Shaping a minibinder for a Ruegeria helix-turn-helix regulator

The target was a helix-turn-helix transcriptional regulator from Ruegeria, possibly a single domain of the full protein. Its binding site was a hydrophobic patch on helices, bordered by glycine-containing loops and several charged side chains.

Target sequence: MTEITHMKQPVLAAAGGMVERDVLYSTQDLAAILGVSPRTVERWRQDGRGPKVTRLYQNAPPKYRGLHILEALEASAER

Starting minibinder, 74 residues: SSAAVIARLRRELESLMEAAERSGSPEAQEFLRIFRRFLRFREAFMPEDDEDEDDVEAFRRFIQRIASFVEAAQ

Structure prediction before any mutation:
């Protein structure tokens, strides 16, 4: 542990063992990360809840950027 | 019922997390801090009536993943 990279990387690497900032995750991926069913993630999306959704083009399947997943986790921790 | 199974799994997870905290490993403690955020997020957004067999299985796999991280961090 003598890496001189960013101090934030060890914390994000621990969370990033499950979520990487620059990766696009599917509904199924997010469900696995959070320990819920894909149907539950779909319901969150219908209700306007959960992490910010990204669509690469009009009518594309929804994707979740790892950055936005991590932001949602931080927001829930403040409550 | 699914709710009863999830309640039992939650107690097992809390037991695992307490044991990991007692180990004193800095890596394990950092994982626990992050995993508590995941658990809080899950609990904040799970409606009472939506815990079905698929949710039980997903939660079981979540617990196994946490246990694996804790074991590897020791």
């Amino acid at each position: 542990m003598t890496e001189i990279t960013h101090m934030k990387q060890p914390v994000l690497a621990a969370a990033g063992g499950m979520v990487e900032r620059d990766v696009l995750y599917s509904t199924q991926d997010l469900a696995a990360i959070l320990g819920v069913s894909p149907r539950t993630v779909e319901r969150w999306r219908q209700d306007g809840r959960g992490p910010k959704v990204t669509r690469l083009y009009q009518n594309a399947p929804p994707k979740y950027r790892g950055l936005h997943i991590l932001e949602a986790l931080e927001a829930s921790a403040e409550r | 019922s699914s709710a009863a199974v999830i309640a039992r799994l939650r107690r097992e997870l809390e037991s695992l997390m307490e044991a990991a905290e007692r180990s004193g490993s800095p890596e394990a403690q950092e994982f626990l801090r992050i995993f508590r955020r995941f658990l809080r997020f899950r609990e904040a957004f799970m409606p009472e009536d939506d815990e079905d067999e698929d949710d039980v299985e997903a939660f079981r796999r979540f617990i196994q993943r946490i246990a694996s991280f804790v074991e590897a961090a020791q």

Every structure and outcome here was computed, so experiments might tell a different story.

At the start, the binder's second helix laid phenylalanines against target M18, L34, W44 and L73. A loop led from there to its third helix, which ran past target A32, G35 and S37. Each candidate was made from the working design, meaning the best so far, and compared with it. Mutated positions always belong to the binder, and their contact partners to the target.

The first candidate changed R to N at position 42, in the second helix. The arginine had hydrogen-bonded to the backbone of target G35 and rested against V36. On a quick pass, the mutation seemed to hurt predicted binding, and it was dropped. No reliable bound arrangement emerged; perhaps the shorter side chain could not replace those contacts in this setting.

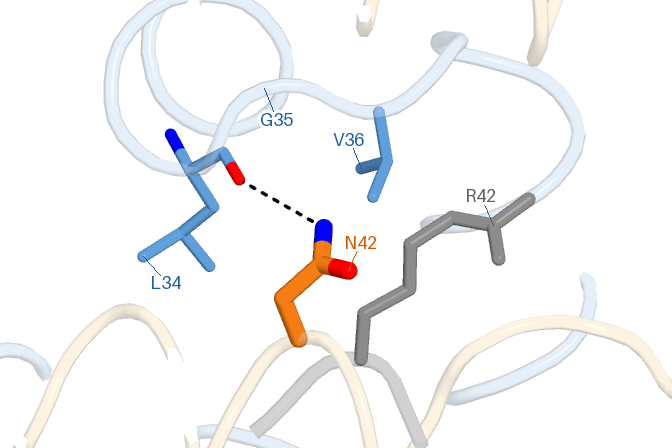
R to N at position 42, with the old side chain gray, the new one orange, and target L34, G35 and V36 blue. In every panel, a dashed line is a polar contact in that particular model; only those that persist from model to model count as bonds in the text.

The next candidate combined F to R at position 31, I to S at 34, R to N at 42 and F to T at 69. F31 had no steady partner, I34 lay against target V11 and A15, R42 met G35 and V36, and the third helix's F69 covered G17 and M18. After these mutations, the binder was predicted to hold on far more tightly, and it became the working design.

R31 now touched target G16, S34 hydrogen-bonded to the backbone of G17, and N42 to the backbones of L34 and G35. Glycine leaves the main chain accessible, which may explain why small polar side chains suited these loops. Since N42 had hurt on its own, its effect apparently depended on the accompanying mutations.

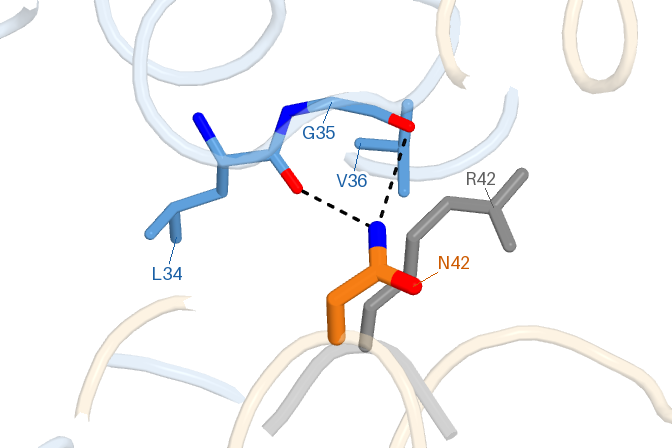
R to N at position 42, beside target L34, G35 and V36.

Then came F to M at position 41, D to G at 55 and F to Y at 62. F41 had nestled among target L34, W44, A72, L73 and S76. In the third helix, D55 hydrogen-bonded to S37 and T40, while F62 covered L34 and G35. Carrying these mutations, the binder was expected to be much weaker, and its placement was uncertain. Losing a central aromatic ring along with a polar anchor could explain that.

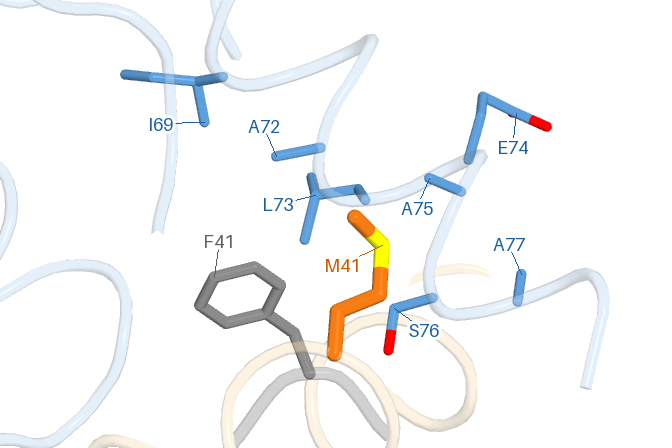
F to M at position 41, overlaid on the earlier pose near target A72, L73 and S76.

Another candidate changed R to K at position 31, R to N at 37 and N to D at 42. R31 had touched target G16, R37 formed a salt bridge with E74, and N42 bonded to L34 and G35. Predicted binding worsened sharply, leaving no dependable pose. Aspartate lacks asparagine's hydrogen-bond donor, so it may have sat poorly beside backbone carbonyls.

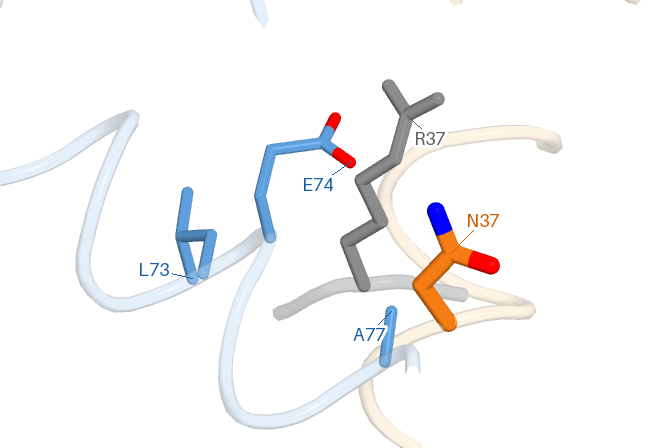
R to N at position 37, overlaid on the earlier pose near target L73, E74 and A77.

Next were R to Q at position 37, F to L at 45, D to N at 52 and F to H at 62. R37 had paired with target E74, and the loop's D52 with R39 and R43. F45 lay against W44 and R49, and F62 against L34 and G35. What this produced was far weaker modelled binding, without a convincing complex. Neutralizing salt-bridge partners while changing the packing may have been too costly.

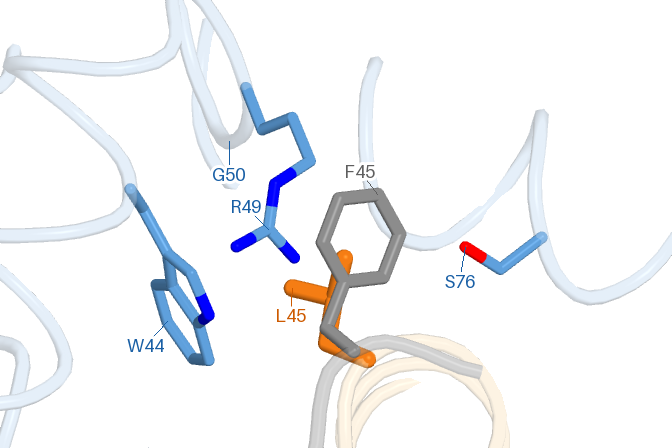
F to L at position 45, beside target W44 and R49.

The following candidate changed R to Y at position 31, F to E at 35 and A to R at 58. R31 had touched target G16, F35 both G16 and G17, and A58 sat against V36. Introduced into the working design, these mutations produced a large loss in predicted binding. The new contacts were uncertain, though arginine may have crowded a space that fitted alanine.

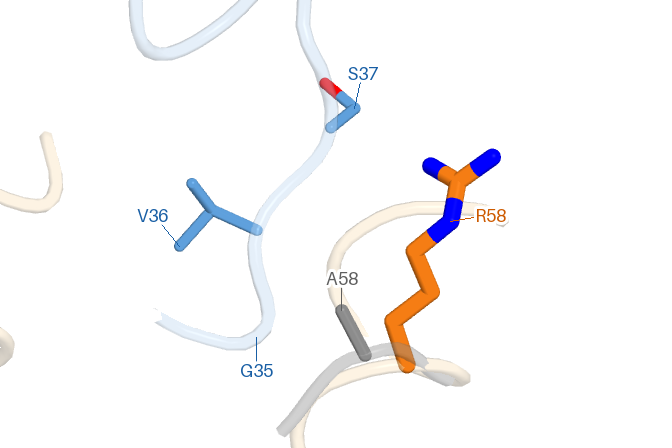
A to R at position 58, beside target G35, V36 and S37.

R to I at position 31 was then tried with A to L at 44 and D to R at 55. R31 had met target G16, A44 grazed R49 and S76, and D55 bonded to S37 and T40. The set seemed to hurt computed binding badly, and no trustworthy pose resulted. Putting a positive charge near target R39 and R43 was one plausible cause.

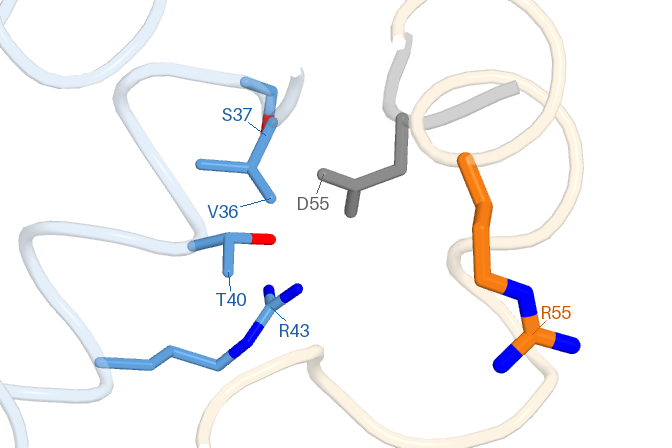
D to R at position 55, overlaid on the earlier pose near target S37, T40 and R43.

Another set changed R to H at position 37, F to W at 45 and D to Q at 55. These residues had respectively engaged target E74, the W44 and R49 pair, and the S37 and T40 pair. Afterward, the binder was predicted to hold on far more loosely and could not be placed reliably. Lost charges and a bulkier ring might each have contributed.

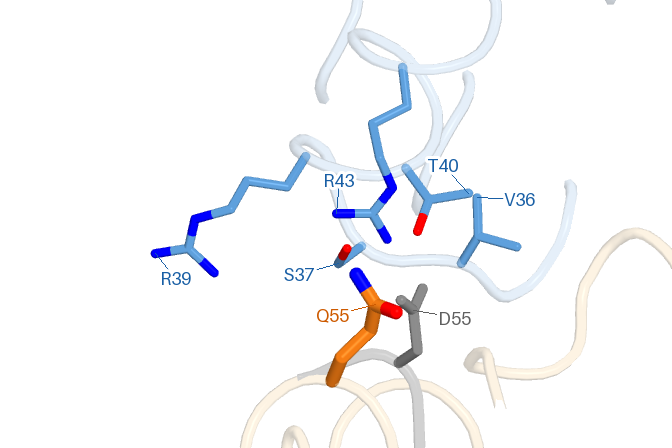
D to Q at position 55, overlaid on the earlier pose near target S37, R39 and T40.

Next came F to H at position 41, A to G at 44, D to N at 54 and R to S at 65. F41 had occupied the hydrophobic patch, with A44 at its edge. D54 paired with target R39, and R65 bonded to the backbone of A32. This candidate was probably a much weaker binder, according to a prediction that left its position unresolved. Histidine may have been too polar for the patch, and glycine can destabilize a helix.

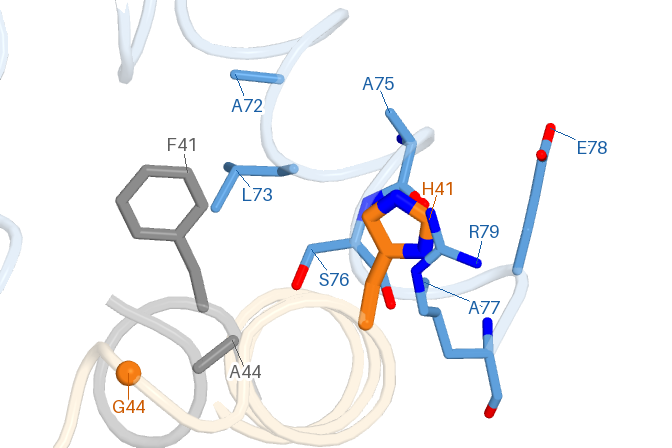
F to H at position 41 and A to G at 44, overlaid on the earlier pose near target A72, L73 and S76.

The next candidate changed F to M at position 45. The phenylalanine had lain against target W44 and R49, with its own backbone hydrogen-bonded to W44. Predicted binding improved, and this became the working design. Methionine kept both packing partners, although the hydrogen bond disappeared. Its flexible side chain may have fitted against them more comfortably than a rigid ring.

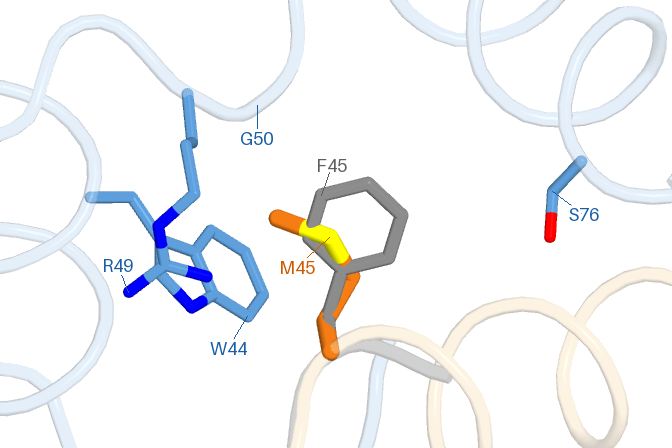
F to M at position 45, beside target W44 and R49.

Then came R to K at position 31, N to S at 42 and D to A at 55. All three had hydrogen-bonded to target backbone: R31 by now at G16, N42 at L34 and G35, and D55 at S37. What followed was far weaker predicted binding, with no clear docking arrangement. Those bonds probably needed particular side-chain lengths and polar groups.

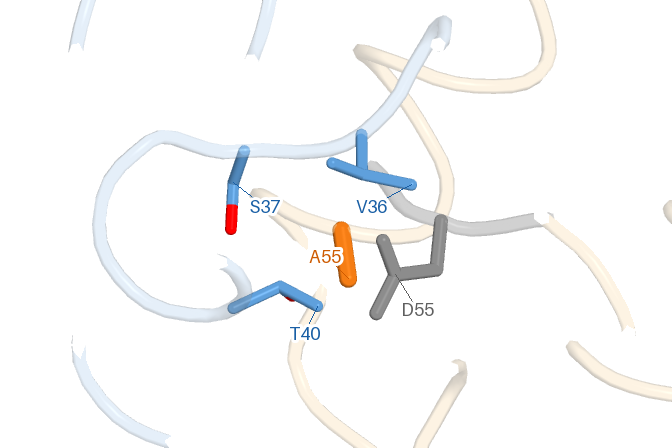
D to A at position 55, beside target V36, S37 and T40.

Another candidate changed R to H at position 31, R to E at 40, M to L at 46 and F to M at 59. R31 had bonded to target G16, while R40 only skimmed S76 and A77, M46 brushed G35 and V36, and F59 grazed G35. Together the mutations produced a large loss in modelled binding and an uncertain pose. Histidine's shorter reach, or a new negative charge near target E74, might have been responsible.

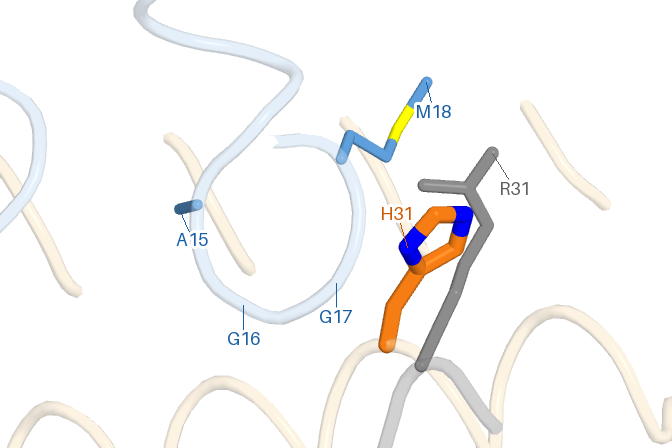
R to H at position 31, beside target G16, G17 and M18.

F to I at position 35 came next, with D to H at 55 and R to E at 65. F35 had covered target G16 and G17, D55 held S37 and T40, and R65 met A15 and A32. These seemed to hurt predicted binding greatly. I35 and H55 found no steady partners, E65 touched V11, and R31 lost its bond to G16, suggesting that both helices had loosened their grip.

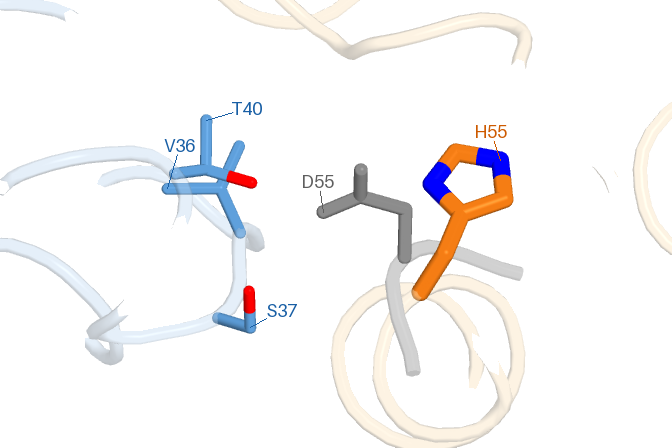
D to H at position 55, beside target V36, S37 and T40.

The following candidate changed F to E at position 35, D to Q at 55 and F to W at 59. Again F35 had covered target G16 and G17, D55 held S37 and T40, and F59 grazed G35. After these mutations, the modelled hold was far looser. E35 merely brushed M18 and W59 stayed marginal, but Q55 still hydrogen-bonded to S37 and T40. Binder D54 lost its salt bridge with R39, so charge may have mattered here alongside hydrogen bonding.

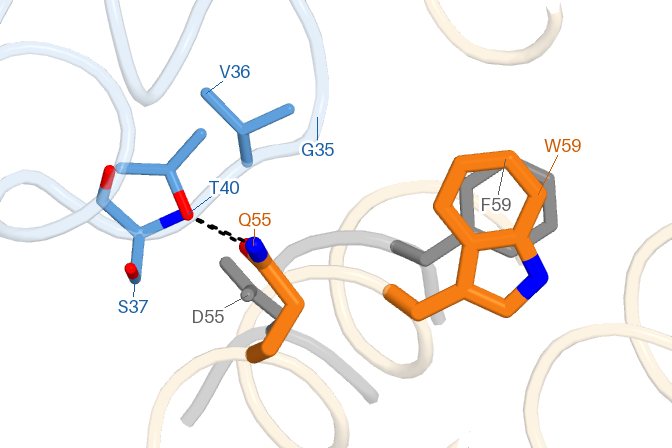
D to Q at position 55 and F to W at 59, beside target G35, S37 and T40.

Next were F to Y at position 41, M to L at 45 and M to V at 46. F41 had sat in the hydrophobic patch, M45 against target W44 and R49, and M46 lightly against G35 and V36. Carrying these, the binder was expected to be far weaker, with no reliable placement. Burying a hydroxyl or introducing branched side chains may have spoiled the fit.

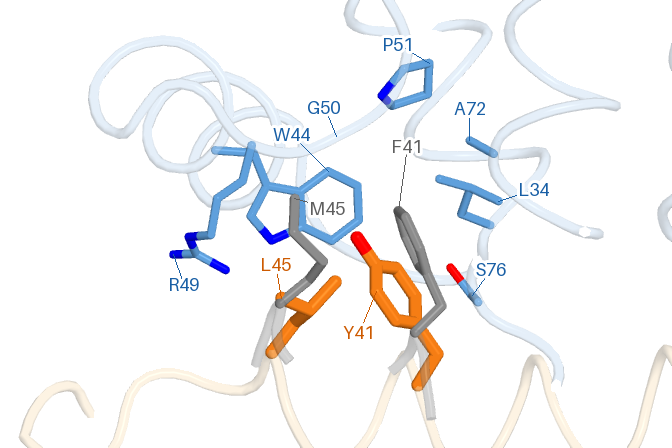
F to Y at position 41 and M to L at 45, beside target L34, W44 and R49.

Another candidate changed F to N at position 35, where the ring had covered target G16 and G17. Predicted binding held about level, and the working design stayed unchanged. N35 only grazed G16, and binder R31, S34 and F38 lost contacts with that loop, while M46 settled against V36. The ring seemed dispensable, though the contacts did not fully explain why.

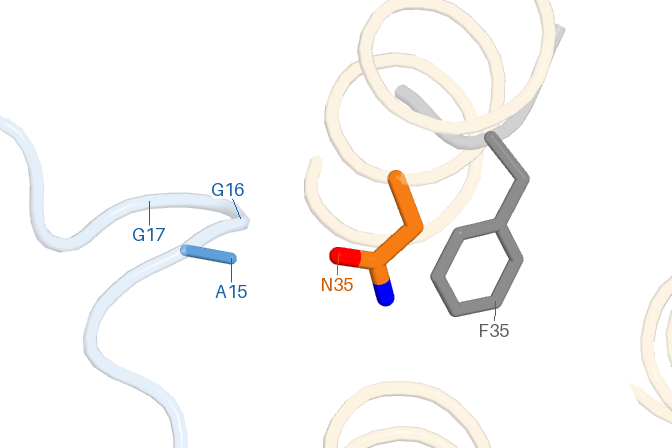
F to N at position 35, beside target A15, G16 and G17.

Then came R to Y at position 37, F to Q at 38, D to T at 55 and R to M at 65. R37 had paired with target E74, and F38 spanned G17, V19, I33, L34 and L73. D55 held S37 and T40, and R65 met A15 and A32. What resulted was much weaker computed binding. Y37 lay against L73 and A77, Q38 bonded to the G17 backbone, T55 scarcely reached T40, and M65 touched L12. These contacts probably could not replace the broad packing and polar anchors lost.

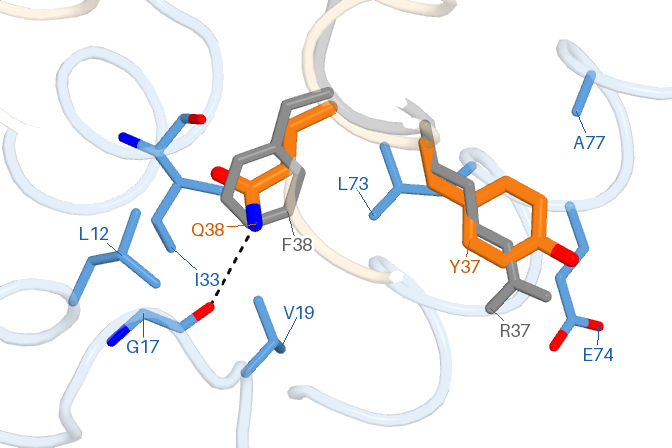
F to Q at position 38 and R to Y at 37, beside target G17, I33, L73 and E74.

The next candidate changed E to R at position 30, D to S at 52 and F to M at 59. E30 had no steady partner, D52 paired with target R39, and F59 grazed G35. Introduced into the working design, these mutations produced a gain in predicted binding and were kept. Neither R30 nor S52 made steady contact, M59 stayed marginal, and D54 also lost its bridge to R39. However, F41 gained contact with P51, and the M45 backbone bonded to W44 and R49. The benefit may have come indirectly, through a small shift in seating.

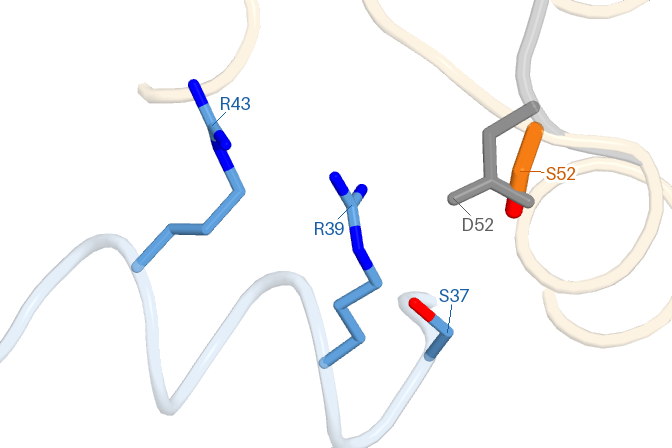
D to S at position 52, beside target S37, R39 and R43.

That candidate was the best overall, with a confidently modelled interface and far better predicted binding than the start. Its new residues were R30, R31, S34, N42, M45, S52, M59 and T69.

Final sequence: SSAAVIARLRRELESLMEAAERSGSPEAQRRLRSFRRFLRFNEAMMPEDDESEDDVEAMRRFIQRIASTVEAAQ

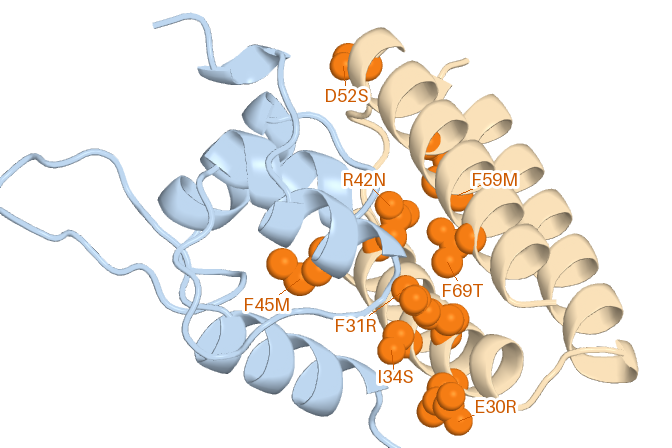
The final complex, with the target pale blue, the binder pale orange, and side chains that differ from the start as orange spheres.

The predictions favored a hydrophobic center with polar anchors around it. Binder F38 and F41 covered the patch around target L34 and L73, with F62 alongside and flexible M45 against W44 and R49. Around them, binder R31, S34, N42 and R65 hydrogen-bonded to target backbone, while D55 held S37 and T40. Only the gain from M45 was isolated by a single mutation, and N42 was favored only in company.

The ring at binder position 35 and the salt bridges to target R39 appeared optional. The predictions argued against replacing either central phenylalanine, putting leucine or tryptophan at 45, or giving up aspartate at 55, although each of those warnings came from candidates carrying several mutations at once.